Target, the ribosomal processing cysteine protease Prp from Anaerovibrio: MRRDRQKVDGGIEITVYRNKEDRIFGYTVAGHHGQRGSSIVCAGVSVLAQTTLKGLGEHLMRLHNLSRSNPDSLSAYLKYKVAPGDLQVRLTTDLDDITDALLETMLIGLYDIYDERIRENDLDGVHIFEIQQDQEV

Starting design, an 82-residue minibinder: SSLSITILFIPMPGGPPYEALRKGKPPRSPEDAVERLLRYLDQFGDDPRARRIRELLERARRGEMTIEDFEEIKRLLRELAS

Structure prediction before any mutation:
């Protein structure tokens, strides 16, 4: 018997991009979960992903002495898109221990959410993919 | 930027949760990721979408998978699960 009420359709898809050195340089979050995108699962994933983006931005601004009065200056180091149901984040600068810590910590939280959904028999609610791709620096 | 990619890890429905695997962390092995997905696809037999995913996975084994191929795999998995 198939489990049709908890299928992938309508779930959250997360893709994590790692370089050849197995370090995270980007991620995407797409889709919605639950009551038409109002679920606590959507909120948890969104907070982890958006807070990590803000942390990366703050770190890079400090590292490169960027002025908050020139917001385009961050685009040399960090590309991102924020839209409903579509978050994309990519570092276009060298990675460091702080970017590693922020991104790996986000991923720990995302896998905890994934595991919780599996325990609740929500097999299609959250998917996490990790792929290796060359980083454009 | 979308020339070639390698699938490192896909947690599959019905497999052990990530918590059960994290003693020593799940191996990031492209061969293992492909094998796990192929085992999952067995339940769909000769479904054209499963057949297409198998074709794309052969490209991955040859180091020829693109990001577009990977996006197609994700879309087909969603269709199979619905």
């Amino acid at each position: 018997m198939r489990r049709d009420r908890q299928k992938v359709d309508g779930g959250i898809e997360i893709t994590v991009y790692r370089n050849k050195e197995d370090r995270i340089f980007g991620y995407t979050v797409a889709g919605h979960h639950g009551q038409r995108g109002s679920s606590i699962v959507c909120a948890g994933v969104s907070v982890l992903a958006q807070t990590t983006l803000k942390g990366l931005g703050e770190h890079l601004m400090r590292l490169h002495n960027l002025s908050r009065s020139n917001p385009d200056s961050l685009s040399a180091y960090l590309k991102y898109k924020v839209a409903p149901g579509d978050l994309q984040v990519r570092l276009t600068t060298d990675l460091d221990d702080i970017t590693d810590a922020l991104l790996e910590t986000m991923l720990i939280g995302l896998y905890d959410i994934y595991d919780e959904r599996i325990r609740e028999n929500d097999l299609d609610g959250v998917h996490i993919f990790e792929i290796q791709q060359d980083q454009e620096v | 930027s979308s020339l070639s990619i390698t699938i490192l890890f896909i947690p599959m429905p019905g497999g052990p949760p990530y918590e059960a695997l994290r003693k020593g962390k799940p191996p990031r092995s492209p061969e293992d990721a492909v094998e796990r997905l192929l085992r999952y696809l067995d339940q769909f037999g000769d479904d054209p979408r499963a057949r297409r995913i198998r074709e794309l996975l052969e490209r991955a084994r040859r180091g020829e998978m693109t990001i577009e191929d990977f996006e197609e795999i994700k879309r087909l998995l969603r269709e199979l699960a619905s």

The site centres on a target strand running through Phe129, Glu130, Ile131 and Gln132, which pairs with the binder's first strand. The binder's first helix meets target Tyr111 and Asp115, while its fourth helix covers target Glu13, Thr15 and Phe129. All structures and outcomes here are computed predictions, untested by experiment.

Each trial mutates the incumbent, the best design so far, and is compared with it. Residues belong to the binder unless marked as the target's.

## Trial 1

Q: Is binding impaired by leucine in place of Ile5 and methionine in place of Ile7?

A: Yes, predicted binding is severely impaired. Ile5 rests against target Ile131 and Gln133, while Ile7 only grazes the target strand. The variant cannot be placed reliably, so neither mutation can be singled out.

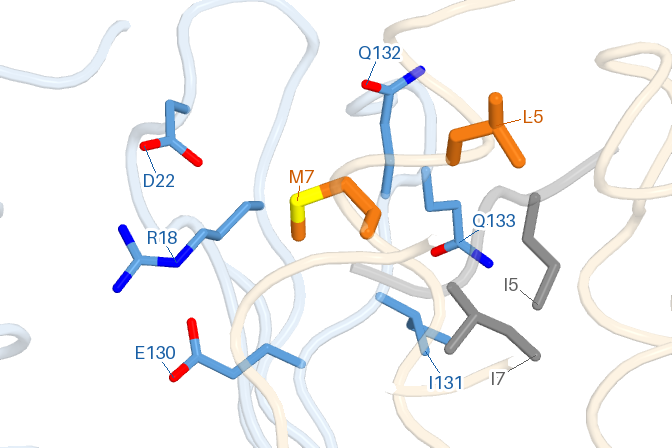
Leucine in place of Ile5 and methionine in place of Ile7 near target Glu130, Ile131 and Gln133, with old side chains gray, new ones orange and target residues blue. These views use one predicted model apiece and draw its polar contacts as dashes; the text goes by what most predictions agree on, which may be fewer bonds.

## Trial 2

Q: What's the verdict on alanine in place of Pro11 and proline in place of Met12?

A: Favourable: predicted binding improves, and both mutations are kept. Ala11 still touches target Tyr114 and now forms a backbone hydrogen bond with target Ile128, while Pro12's backbone bonds to target Tyr114. Unlike proline, alanine has a backbone NH to donate, so extended strand pairing plausibly contributes, though neither mutation is tested alone.

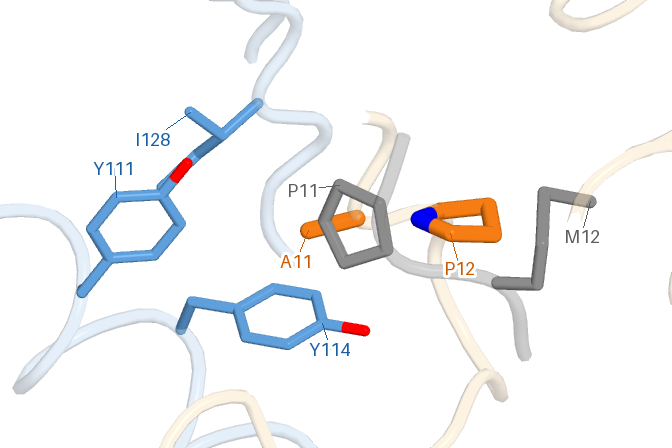
Alanine in place of Pro11 and proline in place of Met12, with target Tyr111, Tyr114 and Ile128.

## Trial 3

Q: Is complex formation favoured or disfavoured by methionine in place of Leu21 and arginine in place of Ser82?

A: Favoured, as modelled, and this becomes the incumbent. Neither old residue has a steady partner, whereas Met21 brushes target Tyr114 and Arg82 lies against target Asp9. Longer reach may help at either position.

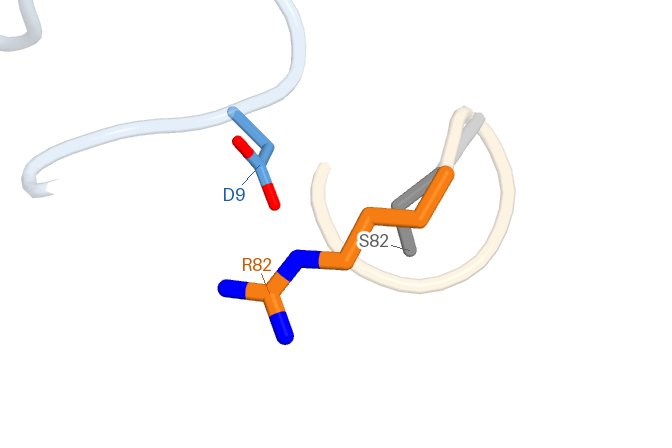
Arginine in place of Ser82, with target Asp9.

## Trial 4

Q: Predict the direction in which valine in place of Ile5 and phenylalanine in place of Pro17 shift affinity.

A: Downward; predicted affinity drops sharply. Val5 keeps the same partners, but Phe17 loses proline's contact with target Ile118. The binder shifts and Tyr18 lets go of target Tyr111 and Asp115, suggesting a poorly seated first helix.

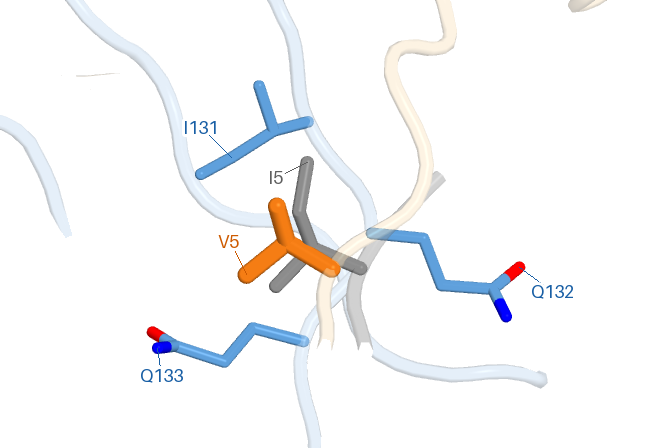
Valine in place of Ile5, with target Ile131, Gln132 and Gln133.

## Trial 5

Q: Is binding impaired by isoleucine in place of Leu8 and tyrosine in place of Phe70?

A: Yes, greatly, in the prediction, and no dependable complex emerges. Leu8 nestles between target Arg18 and the target strand, and Phe70 covers target Thr15, Phe129 and Ile131. Altered branching or a buried hydroxyl could spoil this fit.

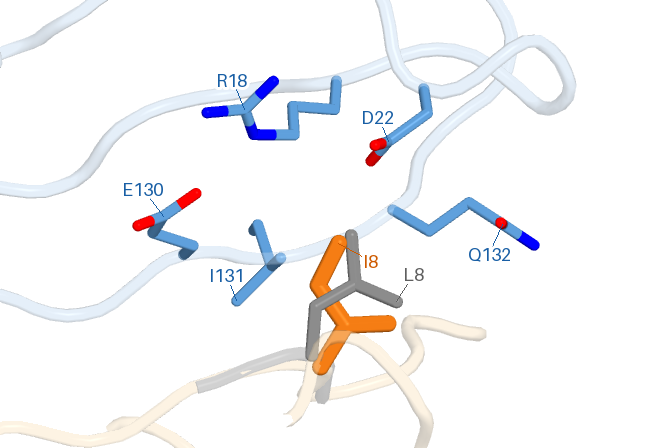
Isoleucine in place of Leu8, with target Arg18, Glu130, Ile131 and Gln132.

## Trial 6

Q: What's the verdict on tyrosine in place of Lys74?

A: Unfavourable, with far weaker predicted binding. Lys74 forms a salt bridge with target Glu13, hydrogen-bonds to target Thr15 and lies along target Phe129. The variant's placement is uncertain, but tyrosine lacks the charge and flexibility that seem to suit this spot.

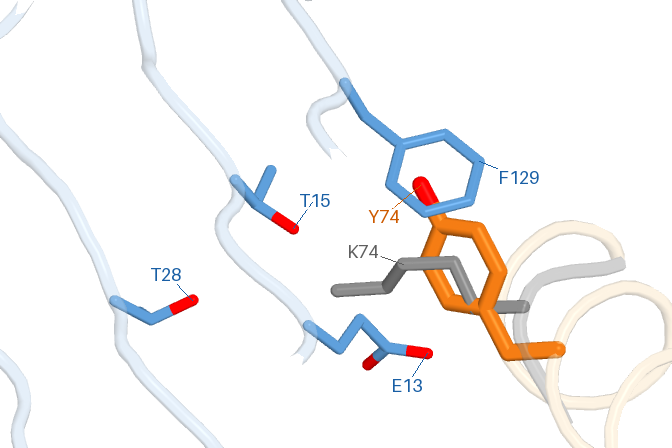
Tyrosine in place of Lys74, overlaid on the earlier pose, with target Glu13, Thr15 and Phe129.

## Trial 7

Q: Is complex formation favoured or disfavoured by methionine in place of Ile7 and lysine in place of Arg28?

A: Strongly disfavoured in the prediction, with no trustworthy arrangement. Arg28 leans on target Arg18 and forms a salt bridge with target Glu130. Lysine keeps the charge, and Met7 also features in the first trial's setback, so suspicion falls on methionine, without proof.

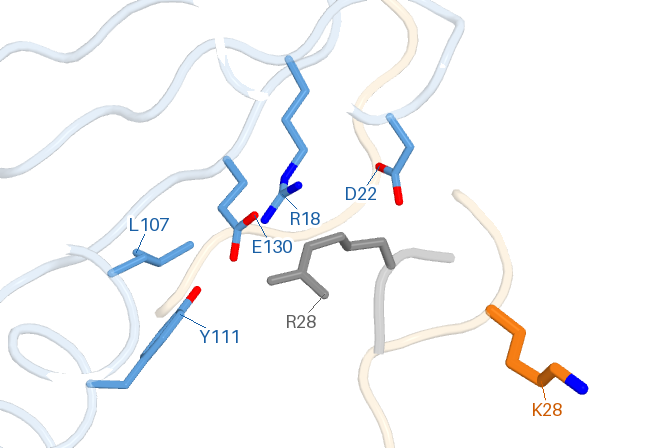
Lysine in place of Arg28, overlaid on the earlier pose, with target Arg18, Asp22 and Glu130.

## Trial 8

Q: Predict how valine in place of Pro12 and lysine in place of Tyr18 shift affinity.

A: Downward; affinity is expected to drop. Val12 retains proline's contacts. Lys18 still meets target Tyr111 and Asp115 but no longer target Tyr114, so lost aromatic packing is one possible cause.

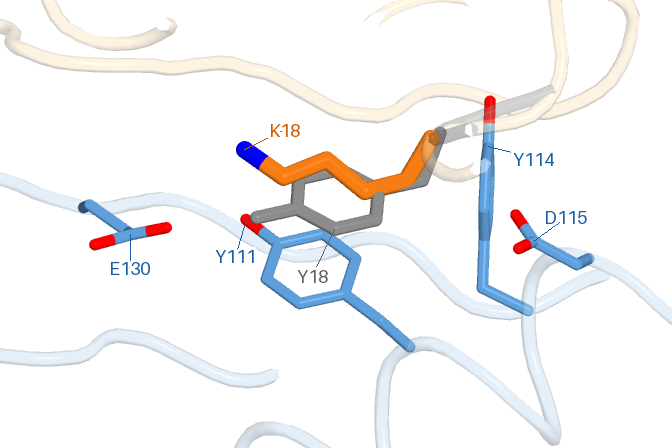
Lysine in place of Tyr18, with target Tyr111, Tyr114 and Asp115.

## Trial 9

Q: Is binding impaired by histidine in place of Lys74?

A: Yes, modelled binding is badly impaired, and the binder's position is again unresolved. Histidine is shorter than lysine and mostly neutral, so it probably cannot replace the links to target Glu13 and Thr15.

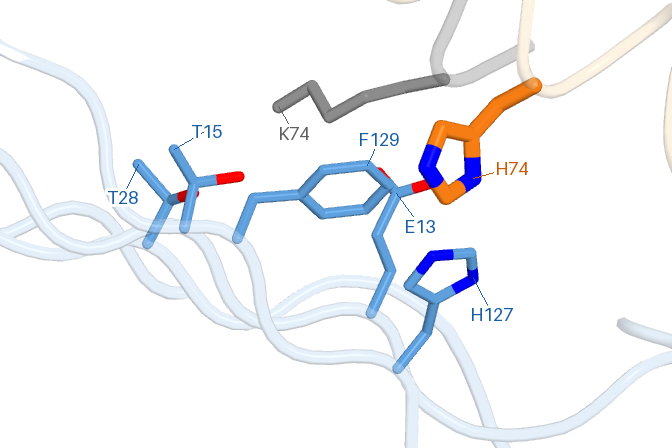
Histidine in place of Lys74, overlaid on the earlier pose, with target Glu13, Thr15 and Phe129.

## Trial 10

Q: What's the verdict on tyrosine in place of Phe9?

A: Unfavourable, with weaker computed binding. Either ring touches target Tyr111 and Glu130, the backbone pairing survives, and Arg28 even gains a salt bridge with target Asp22. The contacts do not explain the decline.

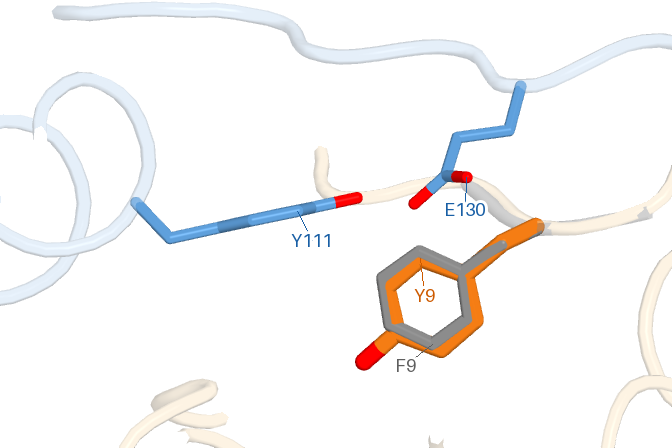
Tyrosine in place of Phe9, with target Tyr111 and Glu130.

## Trial 11

Q: Is complex formation favoured or disfavoured by methionine in place of Ile10 and glutamate in place of Pro13?

A: Heavily disfavoured, as computed, leaving no credible docking. Ile10 sits on target Phe129 and Pro13 on target His127. Losing a strand-favouring side chain could hurt, as could loosening the loop and adding charge to it.

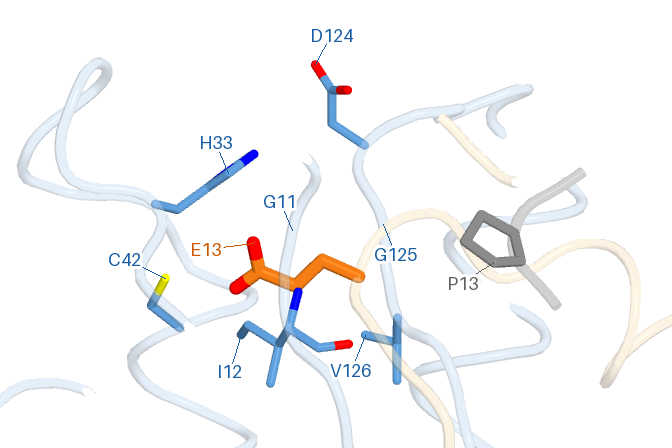
Glutamate in place of Pro13, overlaid on the earlier pose, with target Asp124, Gly125 and Val126.

## Trial 12

Q: Predict the direction in which leucine in place of Pro12 and histidine in place of Arg28 shift affinity.

A: Upward; predicted affinity rises, and both mutations carry forward. Leu12 keeps the backbone bond to target Tyr114. His28 trades arginine's salt bridge for hydrogen bonds to target Asp22 and Glu130, and still lies against target Arg18. Relief of repulsion from that arginine may contribute, though Leu12's share is unknown.

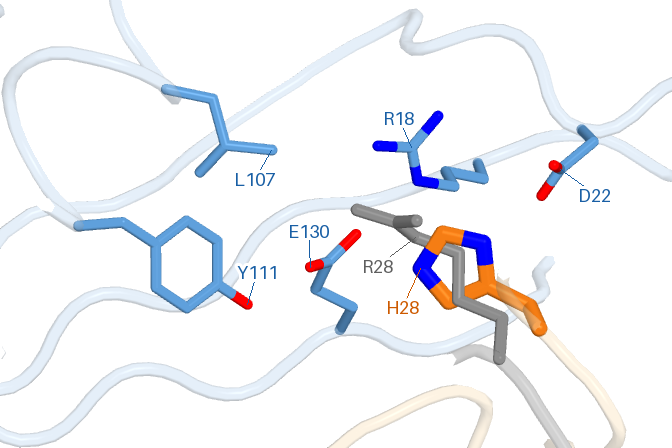
Histidine in place of Arg28, with target Arg18, Asp22 and Glu130.

## Trial 13

Q: Is binding impaired by lysine in place of Pro17?

A: Yes, predicted binding is impaired. Pro17 only skims target Asp115, and lysine finds no lasting partner. Neighbouring Tyr18 loses its backbone bond to target Asp115, suggesting that proline helps by shaping the loop.

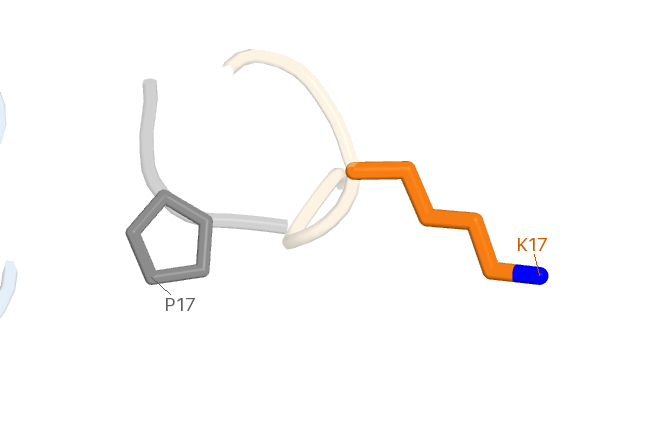
Lysine in place of Pro17, with the old binder overlaid on the new pose and no target residue near enough to draw.

## Trial 14

Q: What's the verdict on threonine in place of Ser2 and tyrosine in place of Phe70?

A: Unfavourable, with much weaker modelled binding and no reliable placement. Ser2 is peripheral, whereas Phe70 presses on target Phe129 and Ile131. Both variants carrying Tyr70 fare badly, hinting that this greasy patch resists a hydroxyl, though neither isolates it.

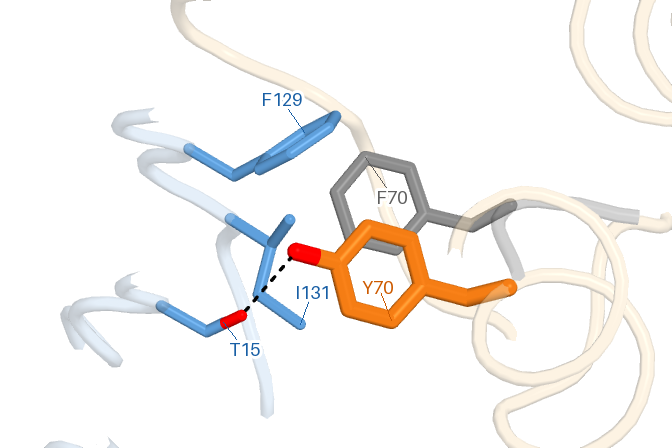
Tyrosine in place of Phe70, with target Thr15, Phe129 and Ile131.

## Trial 15

Q: Is complex formation favoured or disfavoured by isoleucine in place of Phe9?

A: Disfavoured, according to the prediction. Ile9 preserves backbone pairing with target Glu130 but does not reach target Tyr111, and His28 loses its hydrogen bonds to the target. Either loss could account for the result.

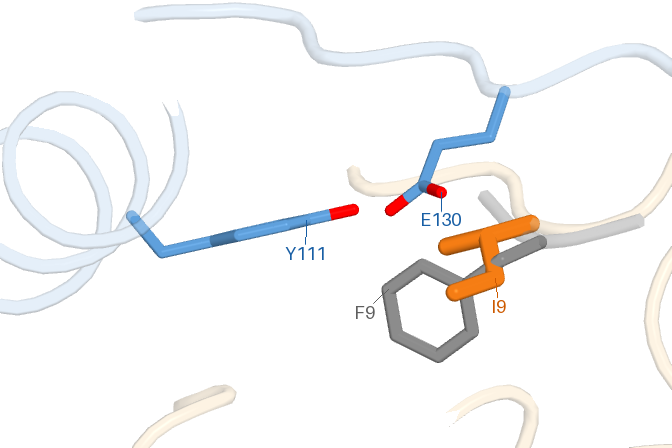
Isoleucine in place of Phe9, with target Tyr111 and Glu130.

## Trial 16

Q: Predict how phenylalanine in place of Leu8 and serine in place of His28 shift affinity.

A: Downward; computed affinity falls steeply. Phe8 keeps leucine's partners, but Ser28 loses hold of target Arg18, Asp22 and Glu130, and the binder moves. Serine may be too short, phenylalanine too bulky, or both.

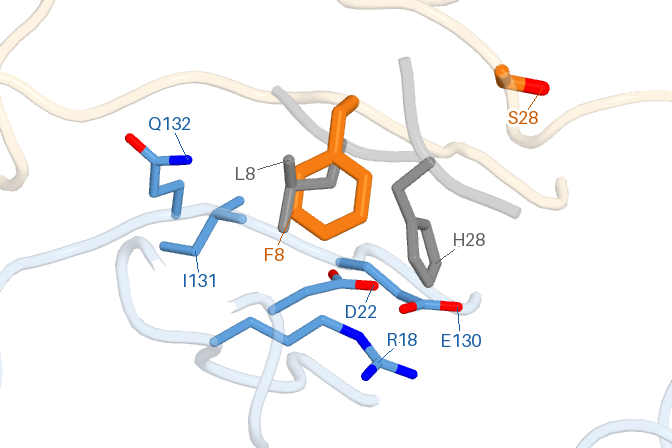
Phenylalanine in place of Leu8 and serine in place of His28, with target Arg18, Asp22 and Glu130.

## Trial 17

Q: Is binding impaired by tyrosine in place of Thr6 and isoleucine in place of Leu12?

A: Yes, binding is expected to weaken. Tyr6 adds packing against target Gln132, and Ile12 against target His127 and Phe129, while Arg78 loses touch with target His127 and Ala81 with target Asp124. These mixed changes offer no clear explanation.

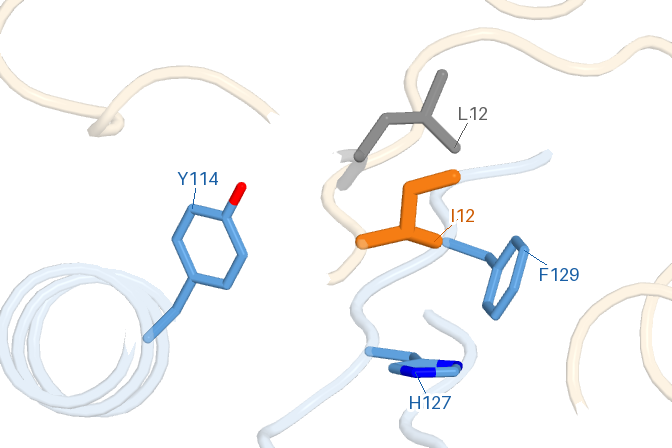
Isoleucine in place of Leu12 near target Tyr114, His127 and Phe129, with the old binder overlaid on the new pose.

## Trial 18

Q: What's the verdict on asparagine in place of Phe9?

A: Favourable: predicted binding improves, giving a new incumbent. Asn9 replaces ring packing against target Tyr111 with a hydrogen bond and keeps the backbone pairing with target Glu130. Pro16 also regains a backbone bond to target Tyr114. A compact polar group apparently fits here better than an aromatic ring or isoleucine.

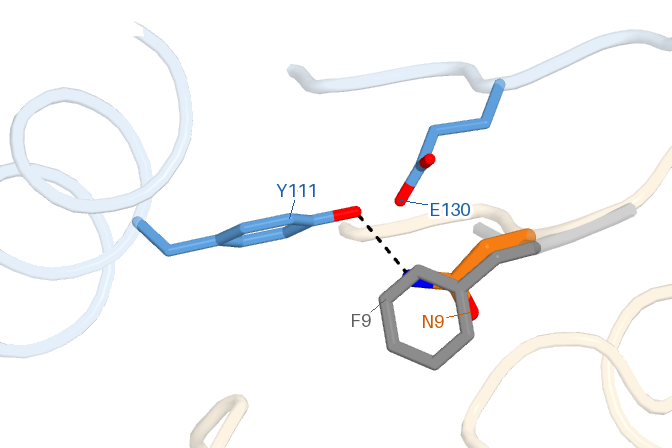
Asparagine in place of Phe9, with target Tyr111 and Glu130.

## Trial 19

Q: Is complex formation favoured or disfavoured by leucine in place of Glu19 and phenylalanine in place of Arg78?

A: Strongly disfavoured, as modelled, so the incumbent stands. Phe78 touches target Gly11, Glu13 and His127 but forfeits the salt bridge to that glutamate, and Leu19 loses a marginal contact with target Asp115. The binder shifts, perhaps because the charge pair helps anchor it.

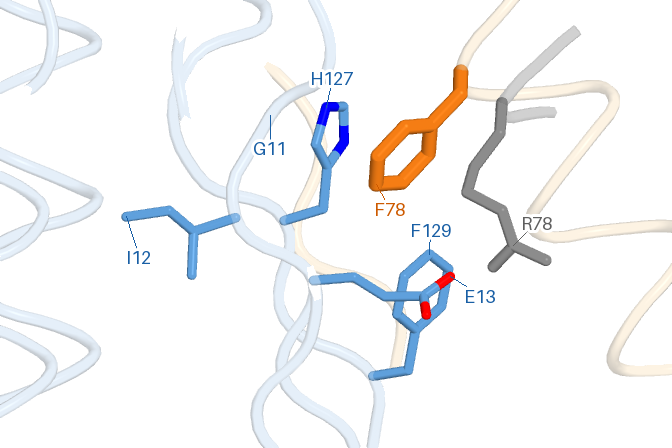
Phenylalanine in place of Arg78, with target Gly11, Glu13 and His127.

## The resulting design

The best design overall comes from trial 18: SSLSITILNIALPGGPPYEAMRKGKPPHSPEDAVERLLRYLDQFGDDPRARRIRELLERARRGEMTIEDFEEIKRLLRELAR

It carries Asn9, Ala11, Leu12, Met21, His28 and Arg82, and is predicted to bind far better than the starting design, with a confidently modelled interface.

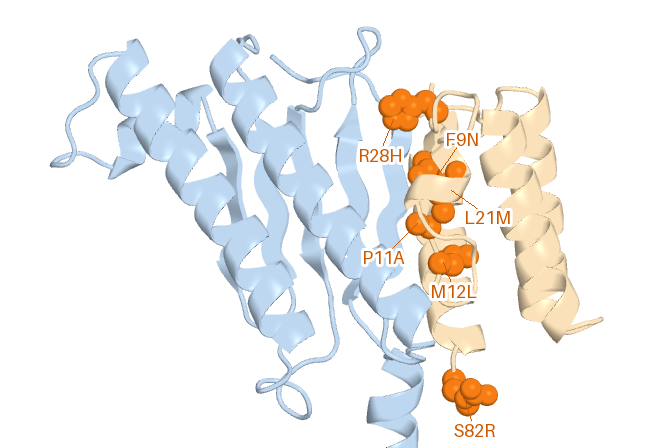
The whole complex, with the target pale blue, the binder pale orange and side chains that differ from the start as orange spheres.

The predictions favour a binder strand whose backbone at positions 6, 8, 9 and 11 pairs with target Gln132, Glu130 and Ile128, with alanine supplying an NH at 11. They favour a small polar side chain at 9 for target Tyr111, and appear to prefer histidine at 28 among target Arg18, Asp22 and Glu130. Hydrophobic Ile5, Leu8, Ile10 and Phe70 cover the strand around target Phe129 and Ile131, while long, positive Lys74 and Arg78 complement target Glu13. Pro17 seems to position Tyr18 against the target helix.

The clearest things to avoid are tyrosine or histidine at 74, tyrosine or isoleucine at 9, and lysine at 17. Paired mutations also argue, less firmly, against methionine at 7, valine or isoleucine at 12, serine at 28, a hydroxyl at 70 and loss of charge at 78.